Changing a minibinder against a DUF1697 protein

The starting design is an 82-residue minibinder for a bacterial DUF1697 domain-containing protein.

Target sequence: MKELREALEADGFAAVRTYIQSGNLVFDFPGPPETRIGELIEKNFGFSPWVLALSPEELRQAAAANPFRDDAGKTVHFFFLDREPETVNRDLAEELRAHSEQWALTGRVAYLRAPDGIGRSKLASKMDRVFPGTQITARNRNTVEKLLGMLPEETGPGGEPS

Starting design: MLVLLMDFSRFNKDLEDLPPEEQRKIVKKKLRFLVKLYEEADEDERDDIGFLFQVLAERYRELGGDDLDEEIRAMLEYIENQ

The predicted pose of the binder on its target:
């Protein structure tokens, strides 16, 4: 994945910061990046992953809306959807949910608290069925917090009246 | 500035129309790629990658796959024992 960062910088992506082994990028690019990133990944690795782009503000809002902030970071996962779901199969979610698990949906982010681990969670493994018609990707809370730390400070040049 | 999240476990809709044999080839290629990522990742990245790996391995079996190579099987066993 170091090769991908280098290819991105050569192709005009700026300020590229990567937590790249789990597939997370923070960068500046003057146009919509999804197509160009897909081309570079396919050229270098022979397949094109699904990609979801968020603004820094969207990532901050997702973290702020997390109702499970008191739990250990590996027990809480953010499920980022490509859109707000039109249908939520709540009956299926309850069928799949372990007694110890809790989940919530805010906008296009679902949050799962899984104290017994996500690897054994039926709800986590079938989350795409809870939100039919959406594409989903998951990150644990510690990963989200690391990505937040890669963002520039929120305050722009307007911090003081001039 | 953008934050981009890549998901190596998901299929695009177009790929779901492929014959199971072609889908298996793509899934196996993704599994090999994830082995490399896992080996270089930190603890939290490994948690995220490991979950994706398990989802893809299950998908491979659902597609009729029964012949994962030694590298992939070893990684799956390692992840399951974490």
């Amino acid at each position: 994945m170091k090769e991908l960062r280098e290819a991105l910088e050569a192709d005009g992506f700026a300020a590229v910061r990567t937590y790249i082994q789990s597939g997370n990028l923070v960068f500046d690019f003057p146009g919509p990046p999804e197509t160009r990133i897909g081309e570079l990944i396919e050229k270098n690795f022979g397949f094109s992953p699904w990609v979801l782009a968020l603004s820094p503000e969207e990532l901050r809002q997702a973290a702020a809306a997390n109702p499970f902030r008191d739990d250990a970071g590996k027990t809480v996962h953010f499920f980022f959807l490509d859109r707000e779901p039109e249908t939520v199969n709540r009956d299926l979610a309850e069928e799949l949910r372990a007694h110890s698990e809790q989940w919530a949906l805010t906008g296009r982010v679902a949050y799962l608290r899984a104290p017994d681990g996500i690897g054994r969670s039926k709800l986590a493994s079938k989350m795409d069925r809870v939100f039919p018609g959406t594409q989903i990707t998951a990150r644990n809370r510690n990963t989200v917090e690391k990505l937040l730390g890669m963002l520039p400070e929120e305050t722009g040049p307007g911090g003081e009246p001039s | 500035m953008l934050v981009l999240l890549m998901d190596f476990s998901r299929f695009n809709k177009d790929l779901e129309d492929l014959p199971p044999e072609e889908q298996r080839k793509i899934v196996k290629k993704k599994l090999r790629f994830l082995v490399k990522l896992y080996e270089e990742a930190d603890e939290d990245e490994r948690d995220d990658i490991g979950f994706l790996f398990q989802v893809l391995a299950e998908r491979y079996r659902e597609l009729g796959g029964d012949d994962l190579d030694e590298e992939i099987r070893a990684m799956l066993e390692y992840i399951e024992n974490q």

The binder's first strand runs between two target strands, pairing with G23, L25 and F27 on one side and W50, L52 and L54 on the other. Its second helix rests on target M1, F45 and F47, and its third faces target Q21, S22, R139 and N140.

All structures and outcomes here come from computer prediction, with no assay behind them. Each design is compared with the baseline, the best design so far.

1. Problem: What does F33->M/E43->W/I49->R do? Binder F33 packs against target M1, F45 and F47, E43 forms a salt bridge with target K74, and I49 touches target Q21 and S22. Solution: The design ranks far lower. No reliable bound arrangement emerges, so its contacts cannot be read. Losing aromatic packing and a charge pair together may be costly, but no single change can be blamed.

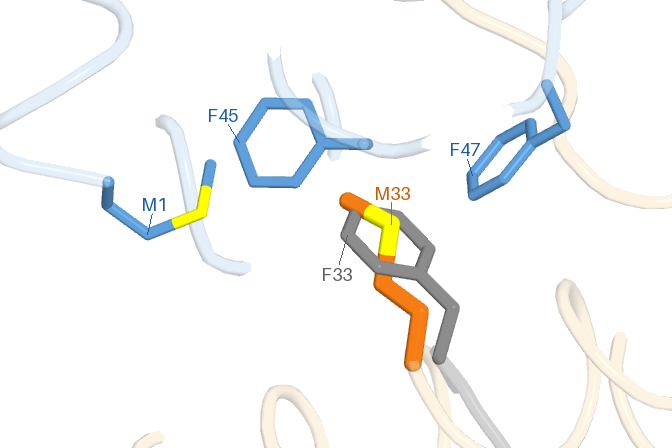
F33->M near target M1, F45 and F47, with the old side chain gray, the new one orange and target residues blue. These views use one predicted model apiece and draw its polar contacts as dashes; only those that persist from model to model count as bonds in the text.

2. Problem: How does L5->M fare? Binder L5 pairs its backbone with target L52 and leans on target F80 and T137. Solution: The ranking is essentially unchanged. Methionine keeps these contacts and adds target L54 and R139. One flexible hydrophobic side chain seems to stand in for another.

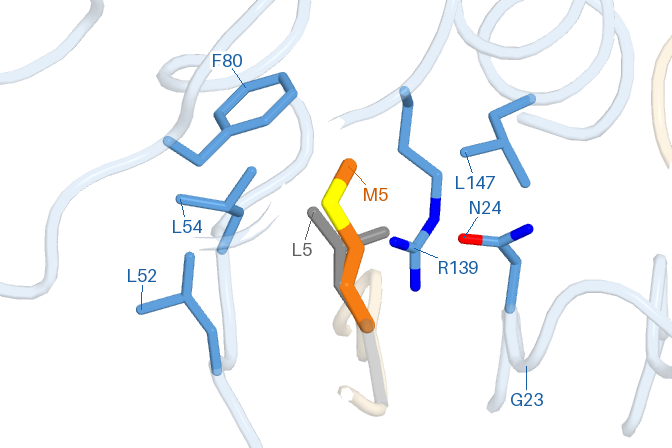
L5->M among target L52, L54, F80 and R139.

3. Problem: What about L5->Q/D7->P/E45->N? Binder L5 touches target F80 and T137, D7 hydrogen-bonds to target T137 and the W50 backbone, and E45 bonds to the backbone of target Q21 and S22. Solution: Predicted binding is weaker. Proline, lacking a backbone NH, loses the pairing with W50, and the T137 bond goes too. Q5 puts a polar group against F80, while N45 bonds only to S22. Any of these could contribute.

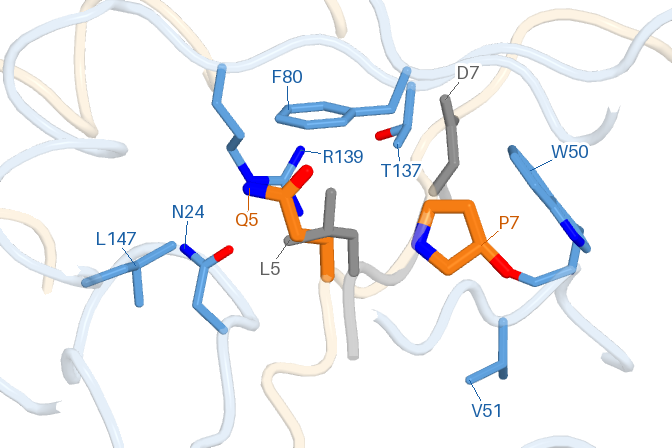
L5->Q/D7->P near target W50, F80, T137 and R139.

4. Problem: What follows from D7->Y/R10->K/D48->E? Binder D7 bonds to target T137, and R10 forms a salt bridge with target D128. Binder D48 rests on target R139 and hydrogen-bonds to T143 and the N140 backbone. Solution: These changes are expected to hurt. Y7 gains packing on target Q135 and I136 but drops the T137 bond, K10 finds no lasting partner, and E48 loses T143. Keeping the same charge apparently does not guarantee the same bonds.

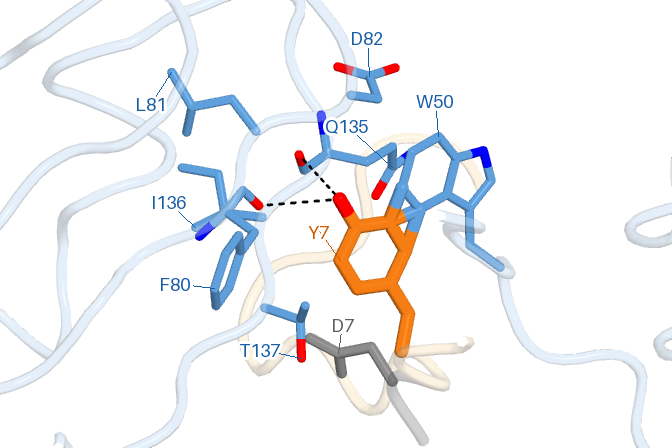
D7->Y beside target W50, Q135, I136 and T137.

5. Problem: Where does L4->V/D44->Y/E45->Q rank? Binder L4, in the strand, packs against target L25, F27, I37 and V51. On the third helix, D44 bonds to target N140 and N142, and E45 to the target backbone at Q21 and S22. Solution: It ranks about level with the baseline. V4 trades target V51 for A53, Y44 loses the N142 bond but still packs there, and Q45 keeps the backbone bonds. Neither acidic charge appears essential in this combination.

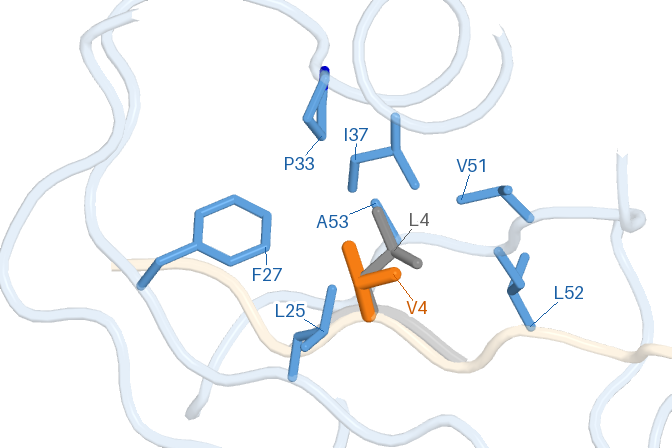
L4->V among target L25, F27, I37 and A53.

6. Problem: What does L4->A do alone? Besides touching four hydrophobic target residues, binder L4 pairs its backbone with target L25. Solution: The design ranks higher and becomes the baseline. Alanine preserves the pairing but packs only on target F27, while binder M6 now reaches target I37. A very small side chain may let the strand settle more comfortably, though the contacts alone do not explain the gain.

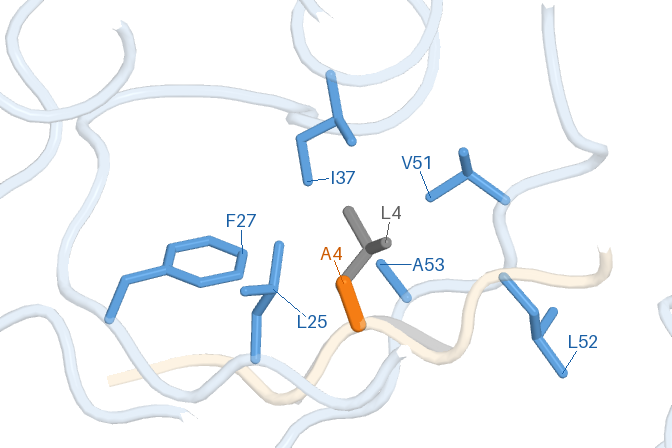
L4->A near target L25, F27, I37 and V51.

7. Problem: How does E45->D/D48->Y/Q54->L compare? All three lie on the binder's third helix: E45 bonds to the backbone of target Q21 and S22, D48 bonds to target N140 and T143, and Q54 grazes target G119. Solution: Predicted binding is much weaker. The shorter D45 bonds to target Y19 instead, Y48 switches to target A138 and R139, and L54 still only grazes G119. Disturbing two polar attachments at once is a plausible cause.

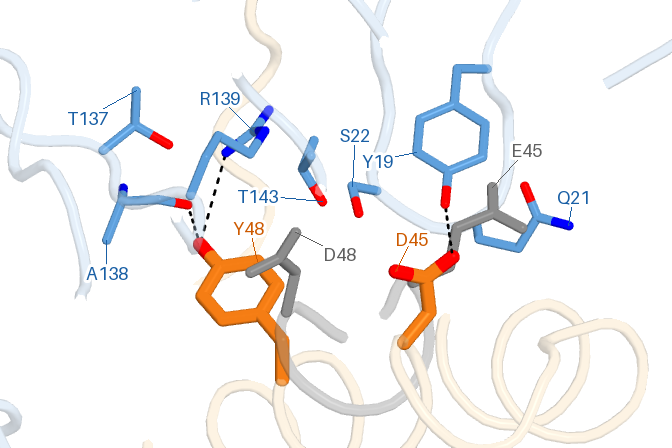
E45->D/D48->Y near target Y19, Q21, A138 and R139.

8. Problem: What happens with K36->R/D47->Q/L52->Q? Binder D47, on the third helix, hydrogen-bonds to target H77 and N140, while K36 and L52 have no regular target partner. Solution: This design ranks far higher, and all three changes enter the baseline. Q47 keeps a bond to N140, adds one to the target K74 backbone, and packs on K74, H77 and I118. R36 makes no lasting contact, and Q52 brushes target S22, T137 and R139. Glutamine's longer reach at 47 may help, but the changes are never tested separately.

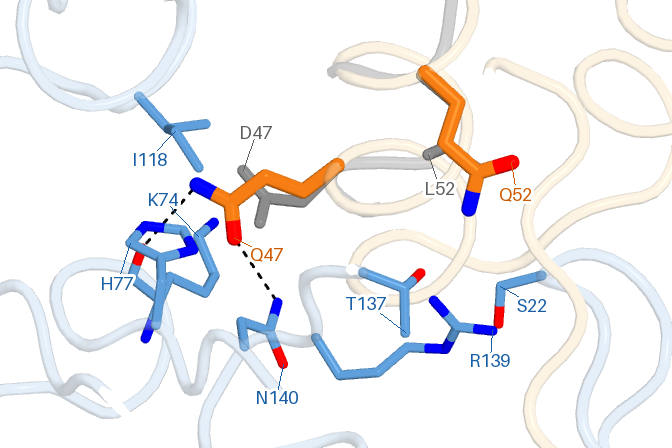
D47->Q/L52->Q near target K74, H77, I118, R139 and N140.

9. Problem: What is the effect of F11->N? Binder F11 sits in a loop and hydrogen-bonds through its backbone to target Q135. Solution: The ranking hardly moves. N11 makes only glancing contact with Q135, which suggests that neither the ring nor that bond contributes much.

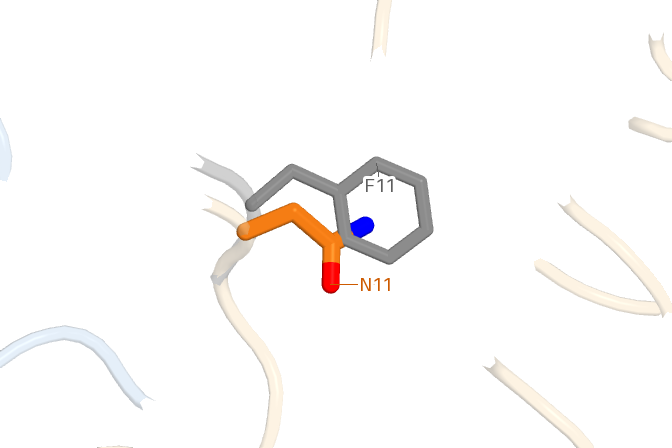
F11->N, with no target residue close enough to be drawn.

10. Problem: How does K29->P fare? Binder K29, in the second helix, lies against target F47. Solution: The change is expected to hurt. Proline scarcely reaches F47. It lacks lysine's long carbon chain for covering the ring, and it may also distort the helix.

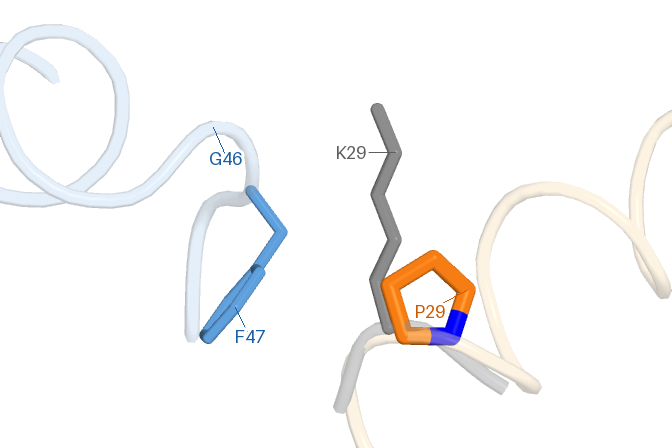
K29->P beside target G46 and F47.

11. Problem: What does L5->N do? Binder L5 still pairs with target L52 and packs on target F80 and T137. Solution: The design ranks worse. Asparagine keeps the pairing and adds a bond to the L52 backbone, but loses both packing contacts. Since methionine is tolerated and glutamine appears in a lower-ranked design, this site probably prefers a hydrophobic side chain.

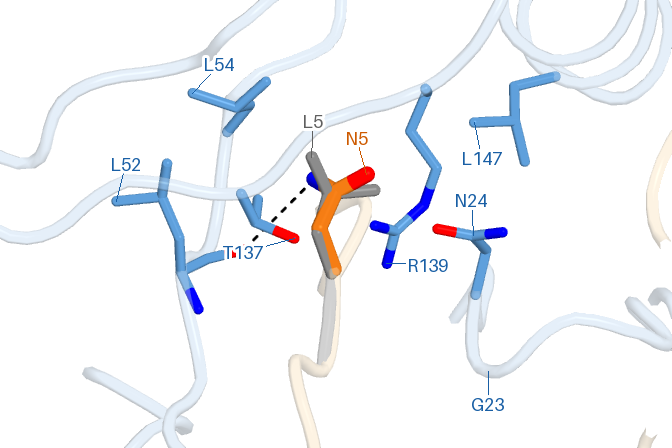
L5->N near target L52, L54, T137 and R139.

12. Problem: What about L37->V/D44->S/D48->M? Binder L37 touches target M1 and Q21, D44 bonds to target N140 and N142, and D48 bonds to target N140 and T143. Solution: It ranks below the baseline. V37 loses M1, S44 only skims target N140 and K146, and M48 packs on target A138, R139 and N140 without hydrogen bonds. The missing bonds may matter, but the cost cannot be divided among the changes.

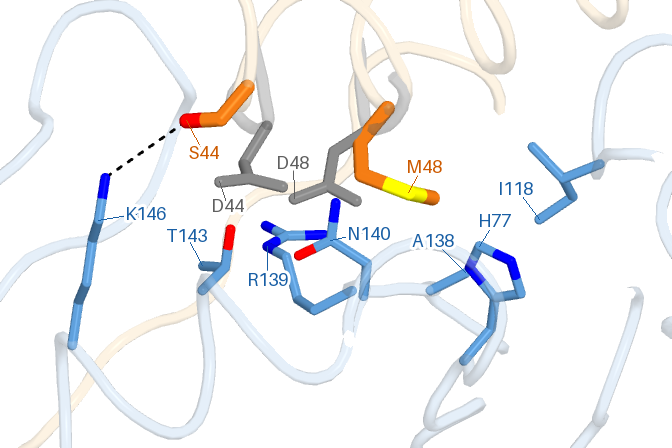
D44->S/D48->M near target A138, R139, N140 and K146.

13. Problem: How does D48->I perform alone? The carboxylate of binder D48 bonds to target T143 and the N140 backbone, next to positively charged R139. Solution: Predicted binding weakens. Isoleucine packs on target A138 and R139 but makes neither bond. The site seems to need aspartate's particular geometry, as glutamate, tyrosine and methionine also lose the T143 bond.

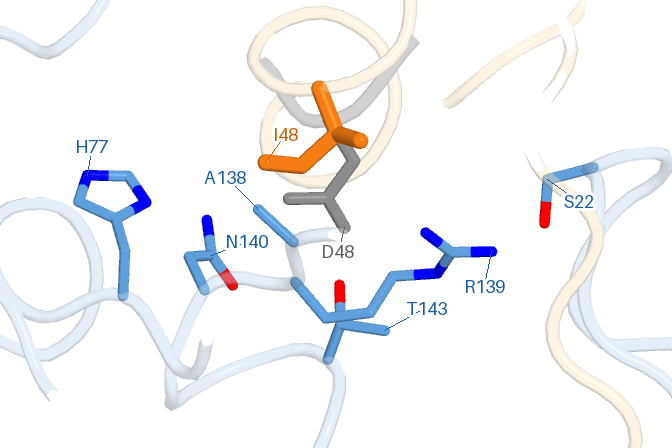
D48->I beside target A138, R139, N140 and T143.

14. Problem: What comes of R10->V/D42->W/D48->Y? Binder R10 touches target W50, forms a salt bridge with D128 and bonds to the I136 backbone. Binder D42 bonds to target Y19, and D48 to target N140 and T143. Solution: Together they rank lower. V10 packs on target W50 and Q135, W42 spreads over target Y19, T143, K146 and M150, and Y48 rests on target T137 and A138. The new packing apparently cannot replace the polar bonds lost at all three positions.

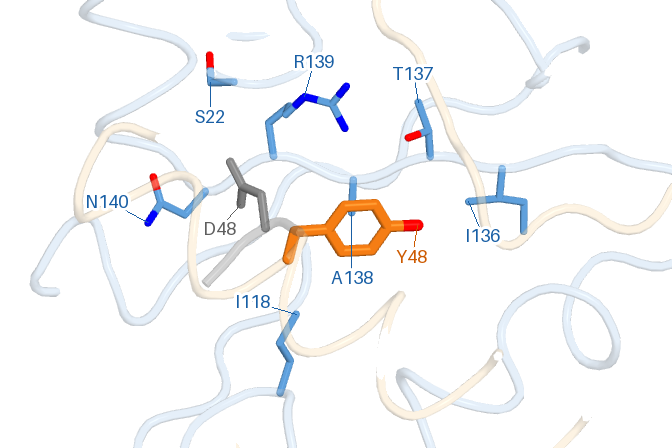
D48->Y near target T137, A138, R139 and N140.

15. Problem: Where does F11->H/D44->I/E45->A land? Binder F11 bonds to target Q135, D44 to target N140 and N142, and E45 to the target backbone at Q21 and S22. Solution: The ranking stays about the same. H11 grazes Q135, I44 bonds to N140 through its backbone and packs on target N142 and T143, and A45 simply touches S22. The side-chain bonds at 44 and 45 thus look dispensable here.

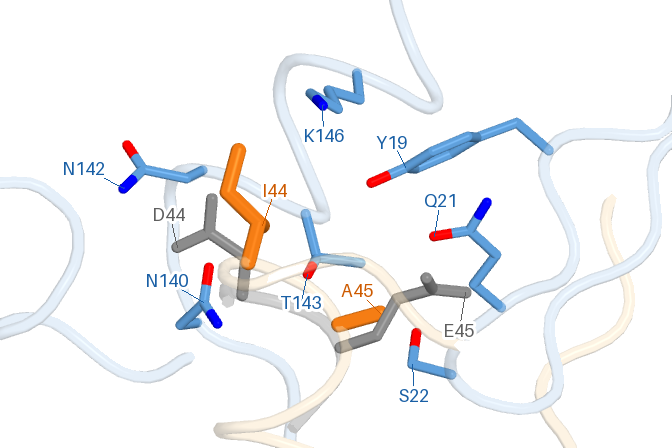
D44->I/E45->A near target S22, N140, N142 and T143.

16. Problem: What does M6->R/A41->E/I49->V do? Binder M6 pairs with target G23 and packs among target L25, I37, I41 and P49. Binder A41 touches target Q21, and I49 brushes target Q21 and S22. Solution: The set is expected to hurt. R6 keeps the pairing but loses L25 and I37, E41 adds a bond to the S22 backbone, and V49 only skims S22. A charge in the hydrophobic pocket at position 6 is a likely cause, though it is not tested alone.

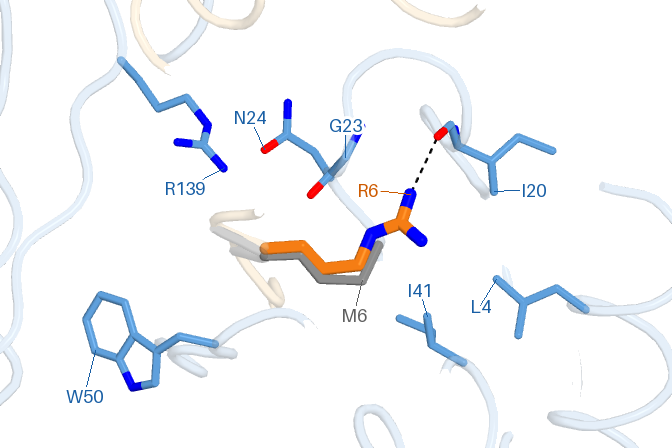
M6->R near target G23, I41 and R139.

The best design is design 8, carrying L4->A/K36->R/D47->Q/L52->Q. It ranks far above the start, and its interface is predicted with confidence.

Final design: MLVALMDFSRFNKDLEDLPPEEQRKIVKKKLRFLVRLYEEADEDERQDIGFQFQVLAERYRELGGDDLDEEIRAMLEYIENQ

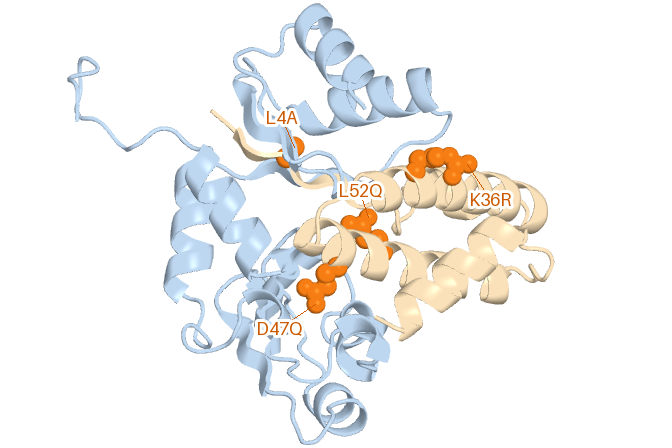
The final complex, with the target pale blue, the binder pale orange and side chains that differ from the start as orange spheres.

The predictions favor a binder whose first strand pairs with target strands on both sides, with alanine at 4 and a hydrophobic leucine or methionine at 5. On the third helix they favor aspartate at 48, bonded to target N140 and T143. They also favor glutamine at 47, reaching target K74, H77 and I118, although its support comes only alongside R36 and Q52.

Combined changes give more tentative grounds for keeping binder M6 in its hydrophobic pocket, D7 on target T137, R10 on target D128, and F33 against target F45 and F47. Binder positions 11, 44 and 45 accept some very different side chains. The predictions argue against proline at 29 and probably at 7, a polar residue at 5, a charge at 6, and trading the hydrogen bonds of D48 for bulk.